Mutating a minibinder against UPF0235 protein D0544_06610

The surface in question belongs to UPF0235 protein D0544_06610 from Oceanospirillales, shown here as what may be one domain. It spans a short helical turn, the strand that follows it and parts of neighbouring strands, mixing hydrophobic and charged side chains.

Target sequence: MDQPLPFAWQDNRLILSLLLQPKASANRFCDLKEGRIKVQIKAPPVDGKANSELITFLAKQFRTPKGAVFLISGESSRRKRVAIESPKCLPEPLLRLGLAAPE

Starting binder, a helical design of 74 residues: MSEFEELVAEVLRFFKENGLDEEFAEYLNLARQYAELESSPDASEEDRKAYFRNFKRFFESYKRRFERRRRASQ

The structures and all effects on binding are a model's plausible estimates, not experimental measurements. Each mutant is built on the current lead and compared with it. The first lead is the starting binder, which cannot be placed reliably on the target.

1. Y51H and R65K change two residues in the binder's third helix, neither with known contacts. With both in place, the target is predicted to be engaged less well than by the current lead. The mutant has no reliable placement either, so contacts cannot explain the drop, and both mutations are discarded.

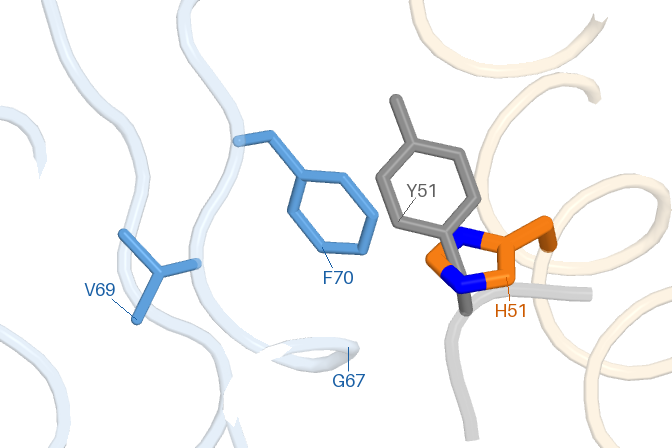
Y51H near target Gly67, Val69 and Phe70, with the old side chain gray, the new one orange and target residues blue. These views use one predicted model apiece and draw its polar contacts as dashes; the text follows the consensus of the predictions, so the two can differ.

2. D47T and R65N each remove a charge from the third helix, again where contacts are unknown. If they are engineered into this binder, the target is expected to find it a looser partner. The docking stays uncertain and offers no explanation, and the starting binder remains the lead.

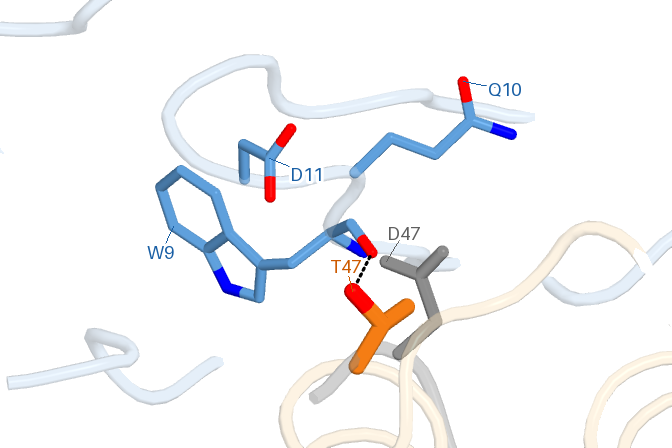
D47T with target Trp9, Gln10 and Asp11, the old binder superimposed on the new pose.

3. Y51F removes only the hydroxyl of binder Tyr51, which has no defined partner. Predicted target binding is enhanced, and this mutant becomes the current lead. The binder now docks convincingly, with Phe51 against target Gly67 and Phe70. Glycine leaves room for a ring to approach, and a hydroxyl there would probably be crowded or buried without a hydrogen bond.

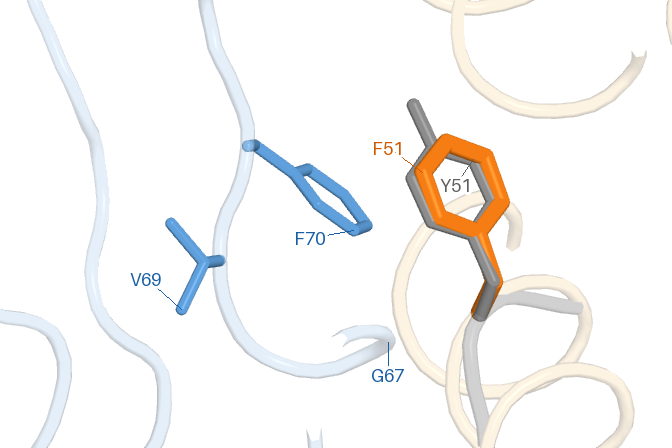
Y51F beside target Gly67, Val69 and Phe70.

4. D47E lengthens binder Asp47, which rests on target Lys66 and hydrogen bonds to its backbone. F58H replaces a ring lying against target Arg13, Phe70 and Ile72. With these two in place, the target is engaged far less well in the model, and the lead stands. The binding mode becomes uncertain. Glutamate may overshoot the backbone, or histidine may be too polar for its neighbours.

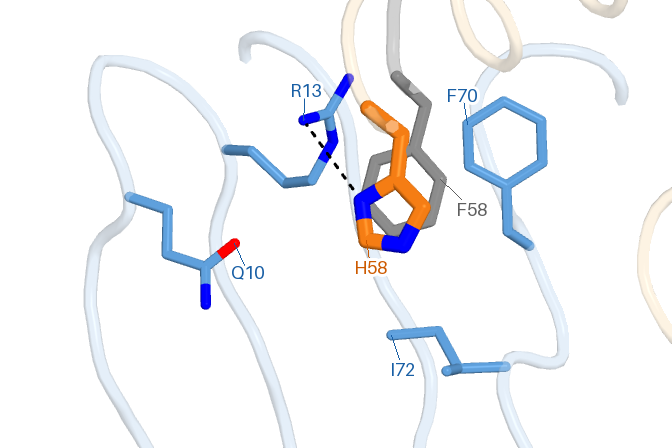
F58H among target Gln10, Arg13, Phe70 and Ile72.

5. Y27F and R32K lie in the binder's second helix, where Tyr27 has no consistent target contact and Arg32 forms a salt bridge with target Glu75. The target is predicted to find this mutant a tighter partner, and both mutations are kept. Neither new residue holds onto the target, but binder Ser61 gains a hydrogen bond to target Arg13. The salt bridge appears dispensable, and the benefit may be indirect, with neither mutation separately creditable.

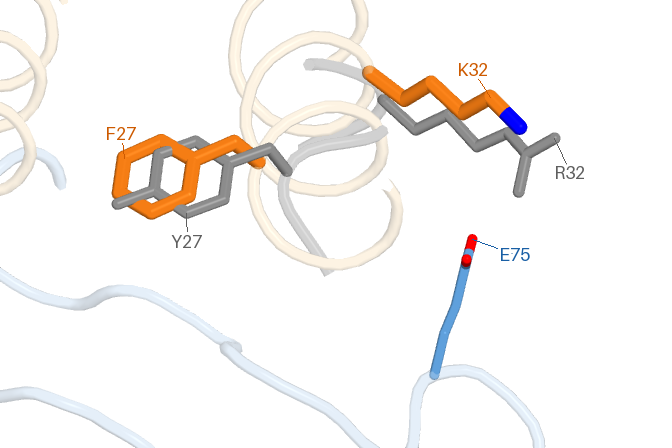
R32K and Y27F, shown with target Glu75.

6. N29L puts a hydrophobic side chain in place of binder Asn29, which only grazes target Glu75. Computed binding is greatly diminished, and the mutation is dropped. Leu29 does contact target Leu71, Ile72, Ser73 and Glu75, while binder Lys32 gains a salt bridge to Glu75 and binder Glu46 meets target Pro65. However, hydrogen bonds from binder Ser61 to target Arg13 and from binder Arg65 to target Gln10 disappear. The new contacts may pull the binder out of a better seating.

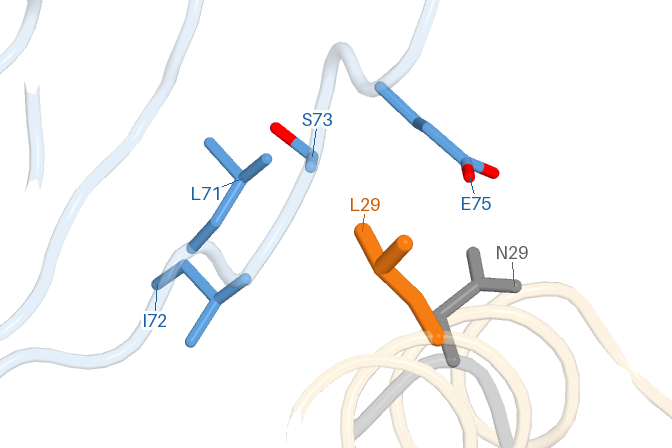
N29L next to target Leu71, Ile72, Ser73 and Glu75.

7. Q33V and N54Y replace two binder amides. Gln33 hydrogen bonds to the backbone of target Val69 and Leu71, while Asn54 bonds to the backbone of target Gly67 and touches Phe70 and Glu85. With these mutations, modelled engagement is much poorer than for the current lead, which is retained. No dependable pose remains. Valine has no side-chain hydrogen bonding and tyrosine is probably too long for the amide's role, so either could be responsible.

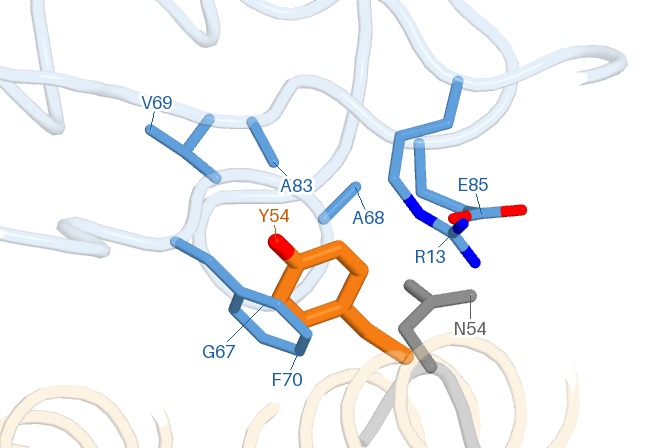
N54Y near target Gly67, Phe70 and Glu85, with the mutant superimposed on the earlier design's pose.

8. A50E enlarges and charges binder Ala50, which sits against target Pro65 and Gly67. F58M swaps the ring contacting target Arg13, Phe70 and Ile72 for a flexible chain. The target is expected to find this binder a far looser partner, so neither mutation is kept. The docking is no longer trustworthy. Glutamate may not fit the alanine's space, though methionine could also contribute.

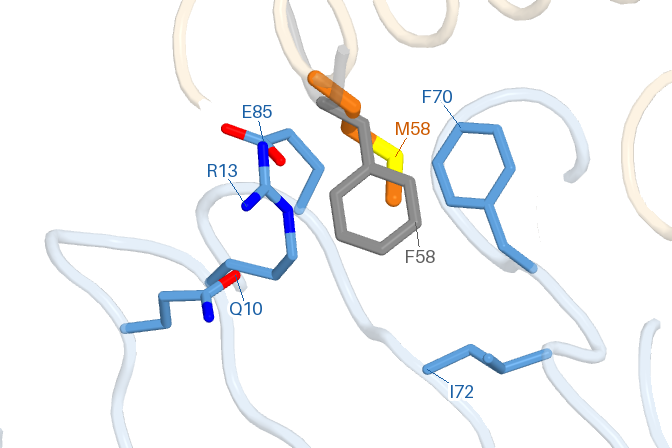
F58M with target Gln10, Arg13, Phe70, Ile72 and Glu85.

9. F51Y returns the hydroxyl to the binder ring beside target Gly67 and Phe70. R65H replaces an arginine that hydrogen bonds to target Gln10 but lies near the like charge of target Arg13. Predicted binding is sharply diminished, and the lead is unchanged. The model cannot settle on a placement. Mutant 3 makes the hydroxyl a likely cause, although His65 is not cleared.

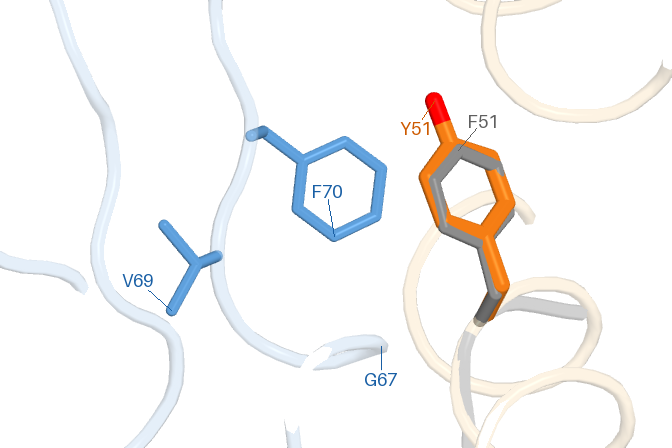
F51Y beside target Gly67, Val69 and Phe70.

10. E36Q neutralises binder Glu36, which lies close to the like charge of target Glu75, and F51A removes the ring resting on target Gly67 and Phe70. With both in place, predicted engagement is far weaker, and the pair is rejected. The binder has no convincing position. Easing repulsion should in principle help, so losing the ring's hydrophobic contact is the likelier cause.

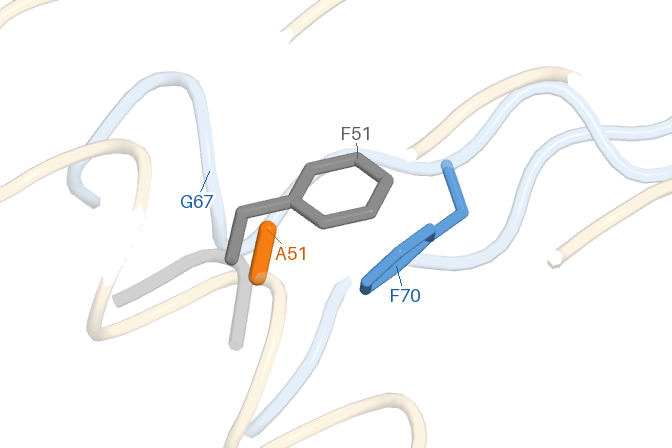
F51A facing target Gly67 and Phe70.

11. Q33L alone replaces the binder glutamine that bonds to the backbone of target Val69 and Leu71. If it is engineered in, the target is predicted to find the binder a much looser partner, so Gln33 stays. The pose becomes unreliable. A glutamine amide can both donate to and accept from an exposed strand edge. Leucine, like valine earlier, can do neither, which probably leaves those backbone groups unsatisfied.

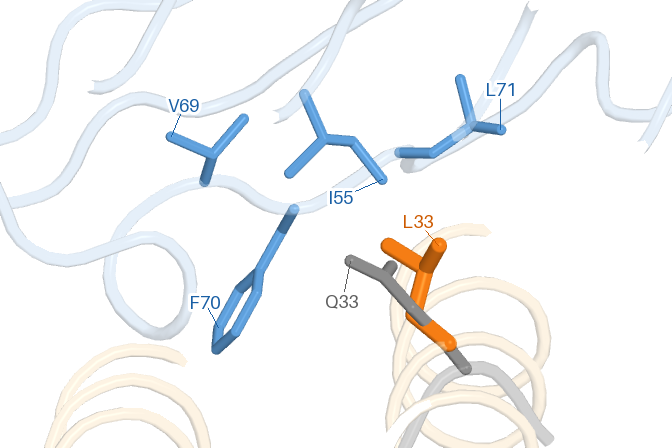
Q33L near target Ile55, Val69, Phe70 and Leu71, with the mutant overlaid on the earlier design's pose.

12. R57I changes binder Arg57, which only brushes target Arg13, Glu85 and Ser86. Modelled binding is strongly diminished, and the arginine is retained. The mutant cannot be docked with confidence, which such light contacts hardly explain. Arginine may offer a useful charge near Glu85, or beta-branched isoleucine may suit the helix less well.

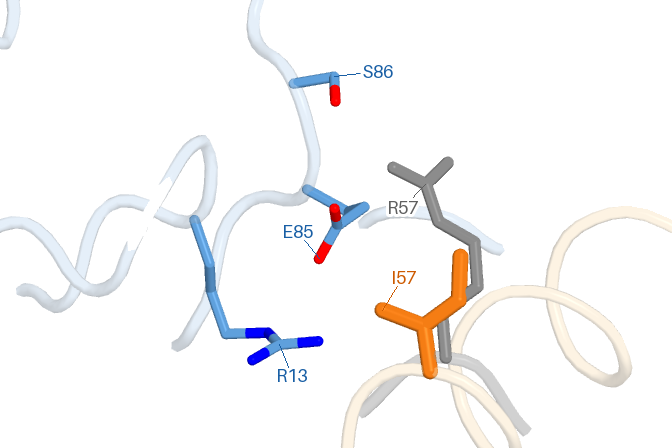
R57I near target Arg13, Glu85 and Ser86.

13. L30W and F55M alter two binder residues around target Phe70, which Leu30 leans on and Phe55 touches lightly. With these in place, the target is expected to be engaged far less well, and the lead stands. No firm binding mode emerges. Tryptophan may be too bulky here, or methionine may disturb the packing between the binder's helices.

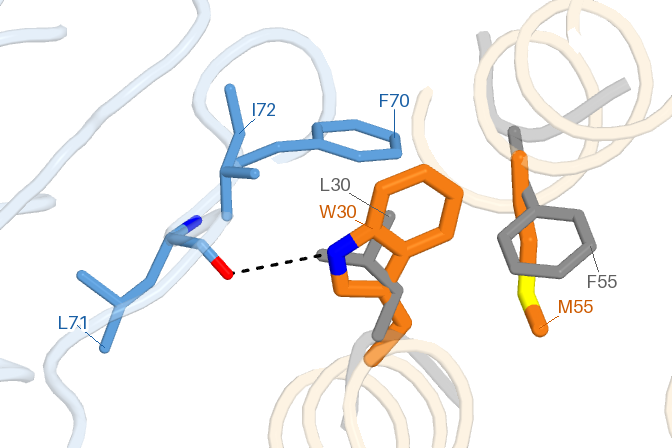
L30W and F55M with target Phe70, Leu71 and Ile72.

14. A50N changes only the binder methyl group lying against target Pro65 and Gly67. The target is predicted to find this mutant a far looser partner, so Ala50 stays. Its placement is uncertain. Together with the earlier glutamate mutant, this suggests that the helix passes too close to the target here for a larger, polar side chain.

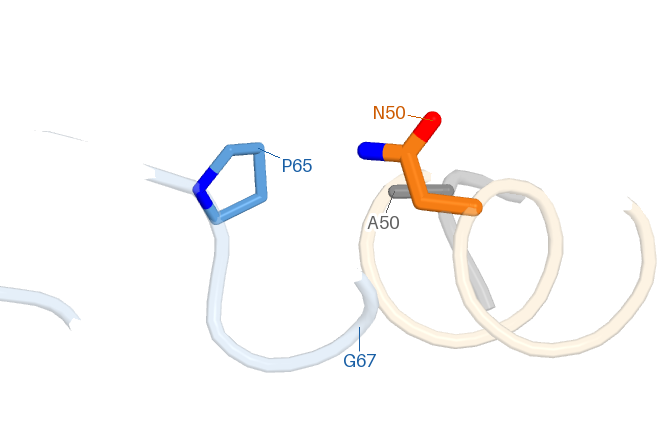
A50N facing target Pro65 and Gly67.

15. D47Y replaces the binder aspartate bonded to the backbone of target Lys66, and F51Y again adds a hydroxyl beside target Gly67 and Phe70. Computed binding is greatly diminished, and both are discarded. The model finds no dependable pose. Tyr51 is already suspect, so the cost of losing Asp47's hydrogen bond cannot be judged separately.

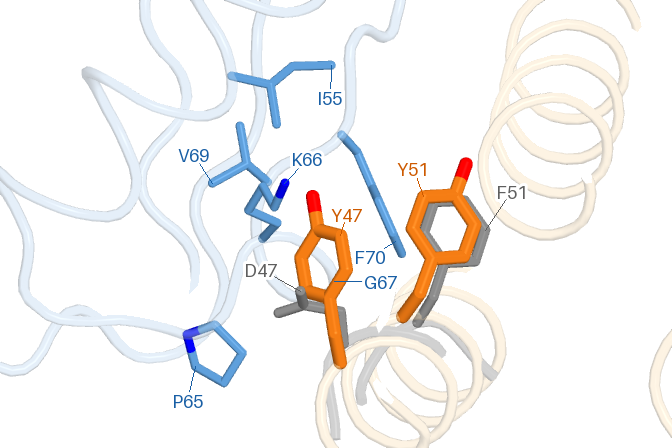
D47Y and F51Y near target Pro65, Lys66, Gly67 and Phe70, with the mutant superimposed on the earlier design's pose.

16. A43S changes a binder loop residue with no lasting target contact, and F58L shrinks the side chain lying against target Arg13, Phe70 and Ile72. With both in place, the target is predicted to be engaged far better, and this mutant becomes the current lead. Leu58 contacts only Arg13, while Ser43 grazes target Lys66. Binder Leu37 now also meets Lys66, and binder Arg65 loses its hydrogen bond to target Gln10. A compact hydrophobic residue at 58 may let the binder settle more favorably, but neither mutation is tested alone. The histidine and methionine mutants also carried second changes, so they cannot settle the matter.

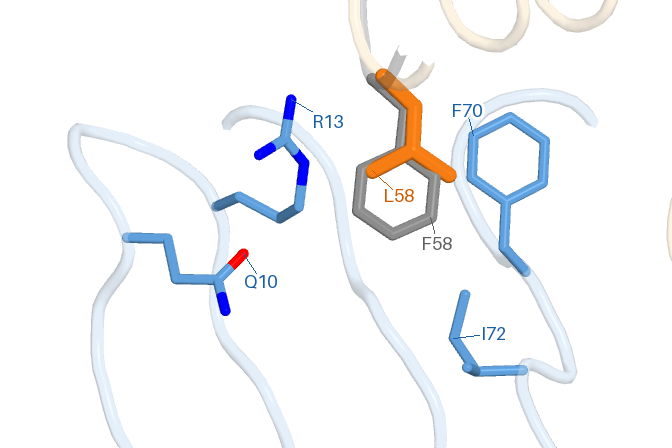
F58L among target Gln10, Arg13, Phe70 and Ile72.

17. L30I reshapes the binder side chain resting on target Phe70, and D42S removes a binder loop charge that just reaches target Lys66. If both are engineered in, the target is expected to find the binder a far looser partner, so the lead holds. Ile30 still touches Phe70, and binder Ser42 and Ser43 both hydrogen bond to Lys66, so the contacts do not explain the loss. Isoleucine's branching or the missing negative charge may outweigh the new bonds.

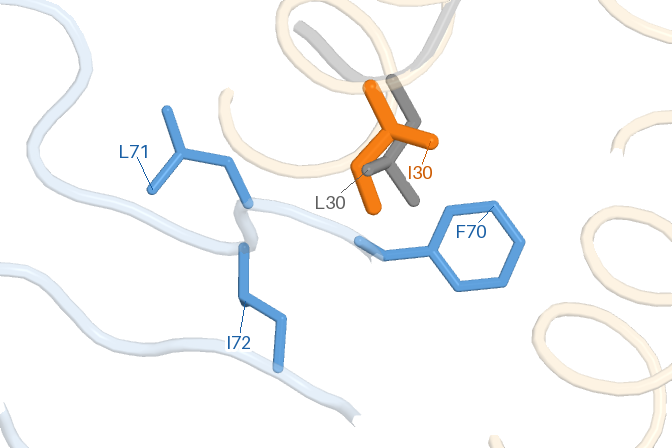
L30I beside target Phe70, Leu71 and Ile72.

The best design is mutant 16, which carries Y27F, R32K, A43S, Y51F and F58L. It has a confidently modelled interface and is predicted to bind far better than the starting binder.

Final binder: MSEFEELVAEVLRFFKENGLDEEFAEFLNLAKQYAELESSPDSSEEDRKAFFRNFKRLFESYKRRFERRRRASQ

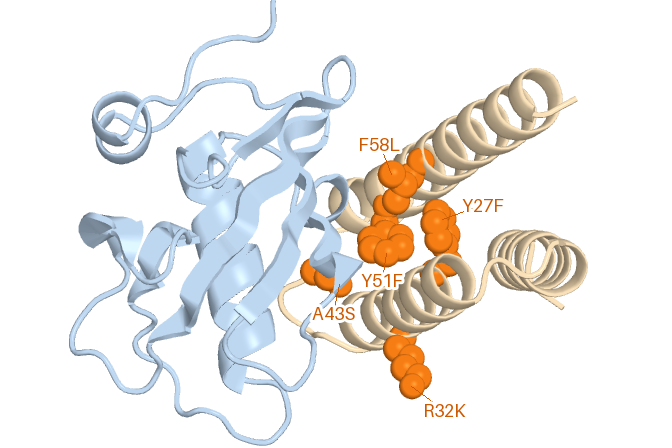
The final complex, with the target pale blue, the binder pale orange and side chains that differ from the start as orange spheres.

For this target, the predictions favor close hydrophobic packing combined with hydrogen bonds to exposed backbone. Binder position 51 calls for a plain phenyl ring against target Gly67 and Phe70, and position 50 for a small residue against Pro65 and Gly67. Gln33 supplies an amide for the backbone of target Val69 and Leu71. Binder Asn54 and Asp47 bond to the backbone of target Gly67 and Lys66, respectively, though neither is tested alone.

Around this centre, the best design places binder Leu30 on target Phe70, Leu37 on Lys66 and Leu58 on Arg13. Binder Ser61 hydrogen bonds to target Arg13, and binder Glu26 touches target Ile72 and forms a salt bridge with Arg81.

The predictions argue against tyrosine at binder position 51, larger polar residues at 50, aliphatic replacements for Gln33, leucine at 29 and isoleucine at 57. They also discourage collecting contacts for their own sake, since extra contacts around target Glu75 or extra hydrogen bonds to Lys66 can accompany much weaker modelled binding.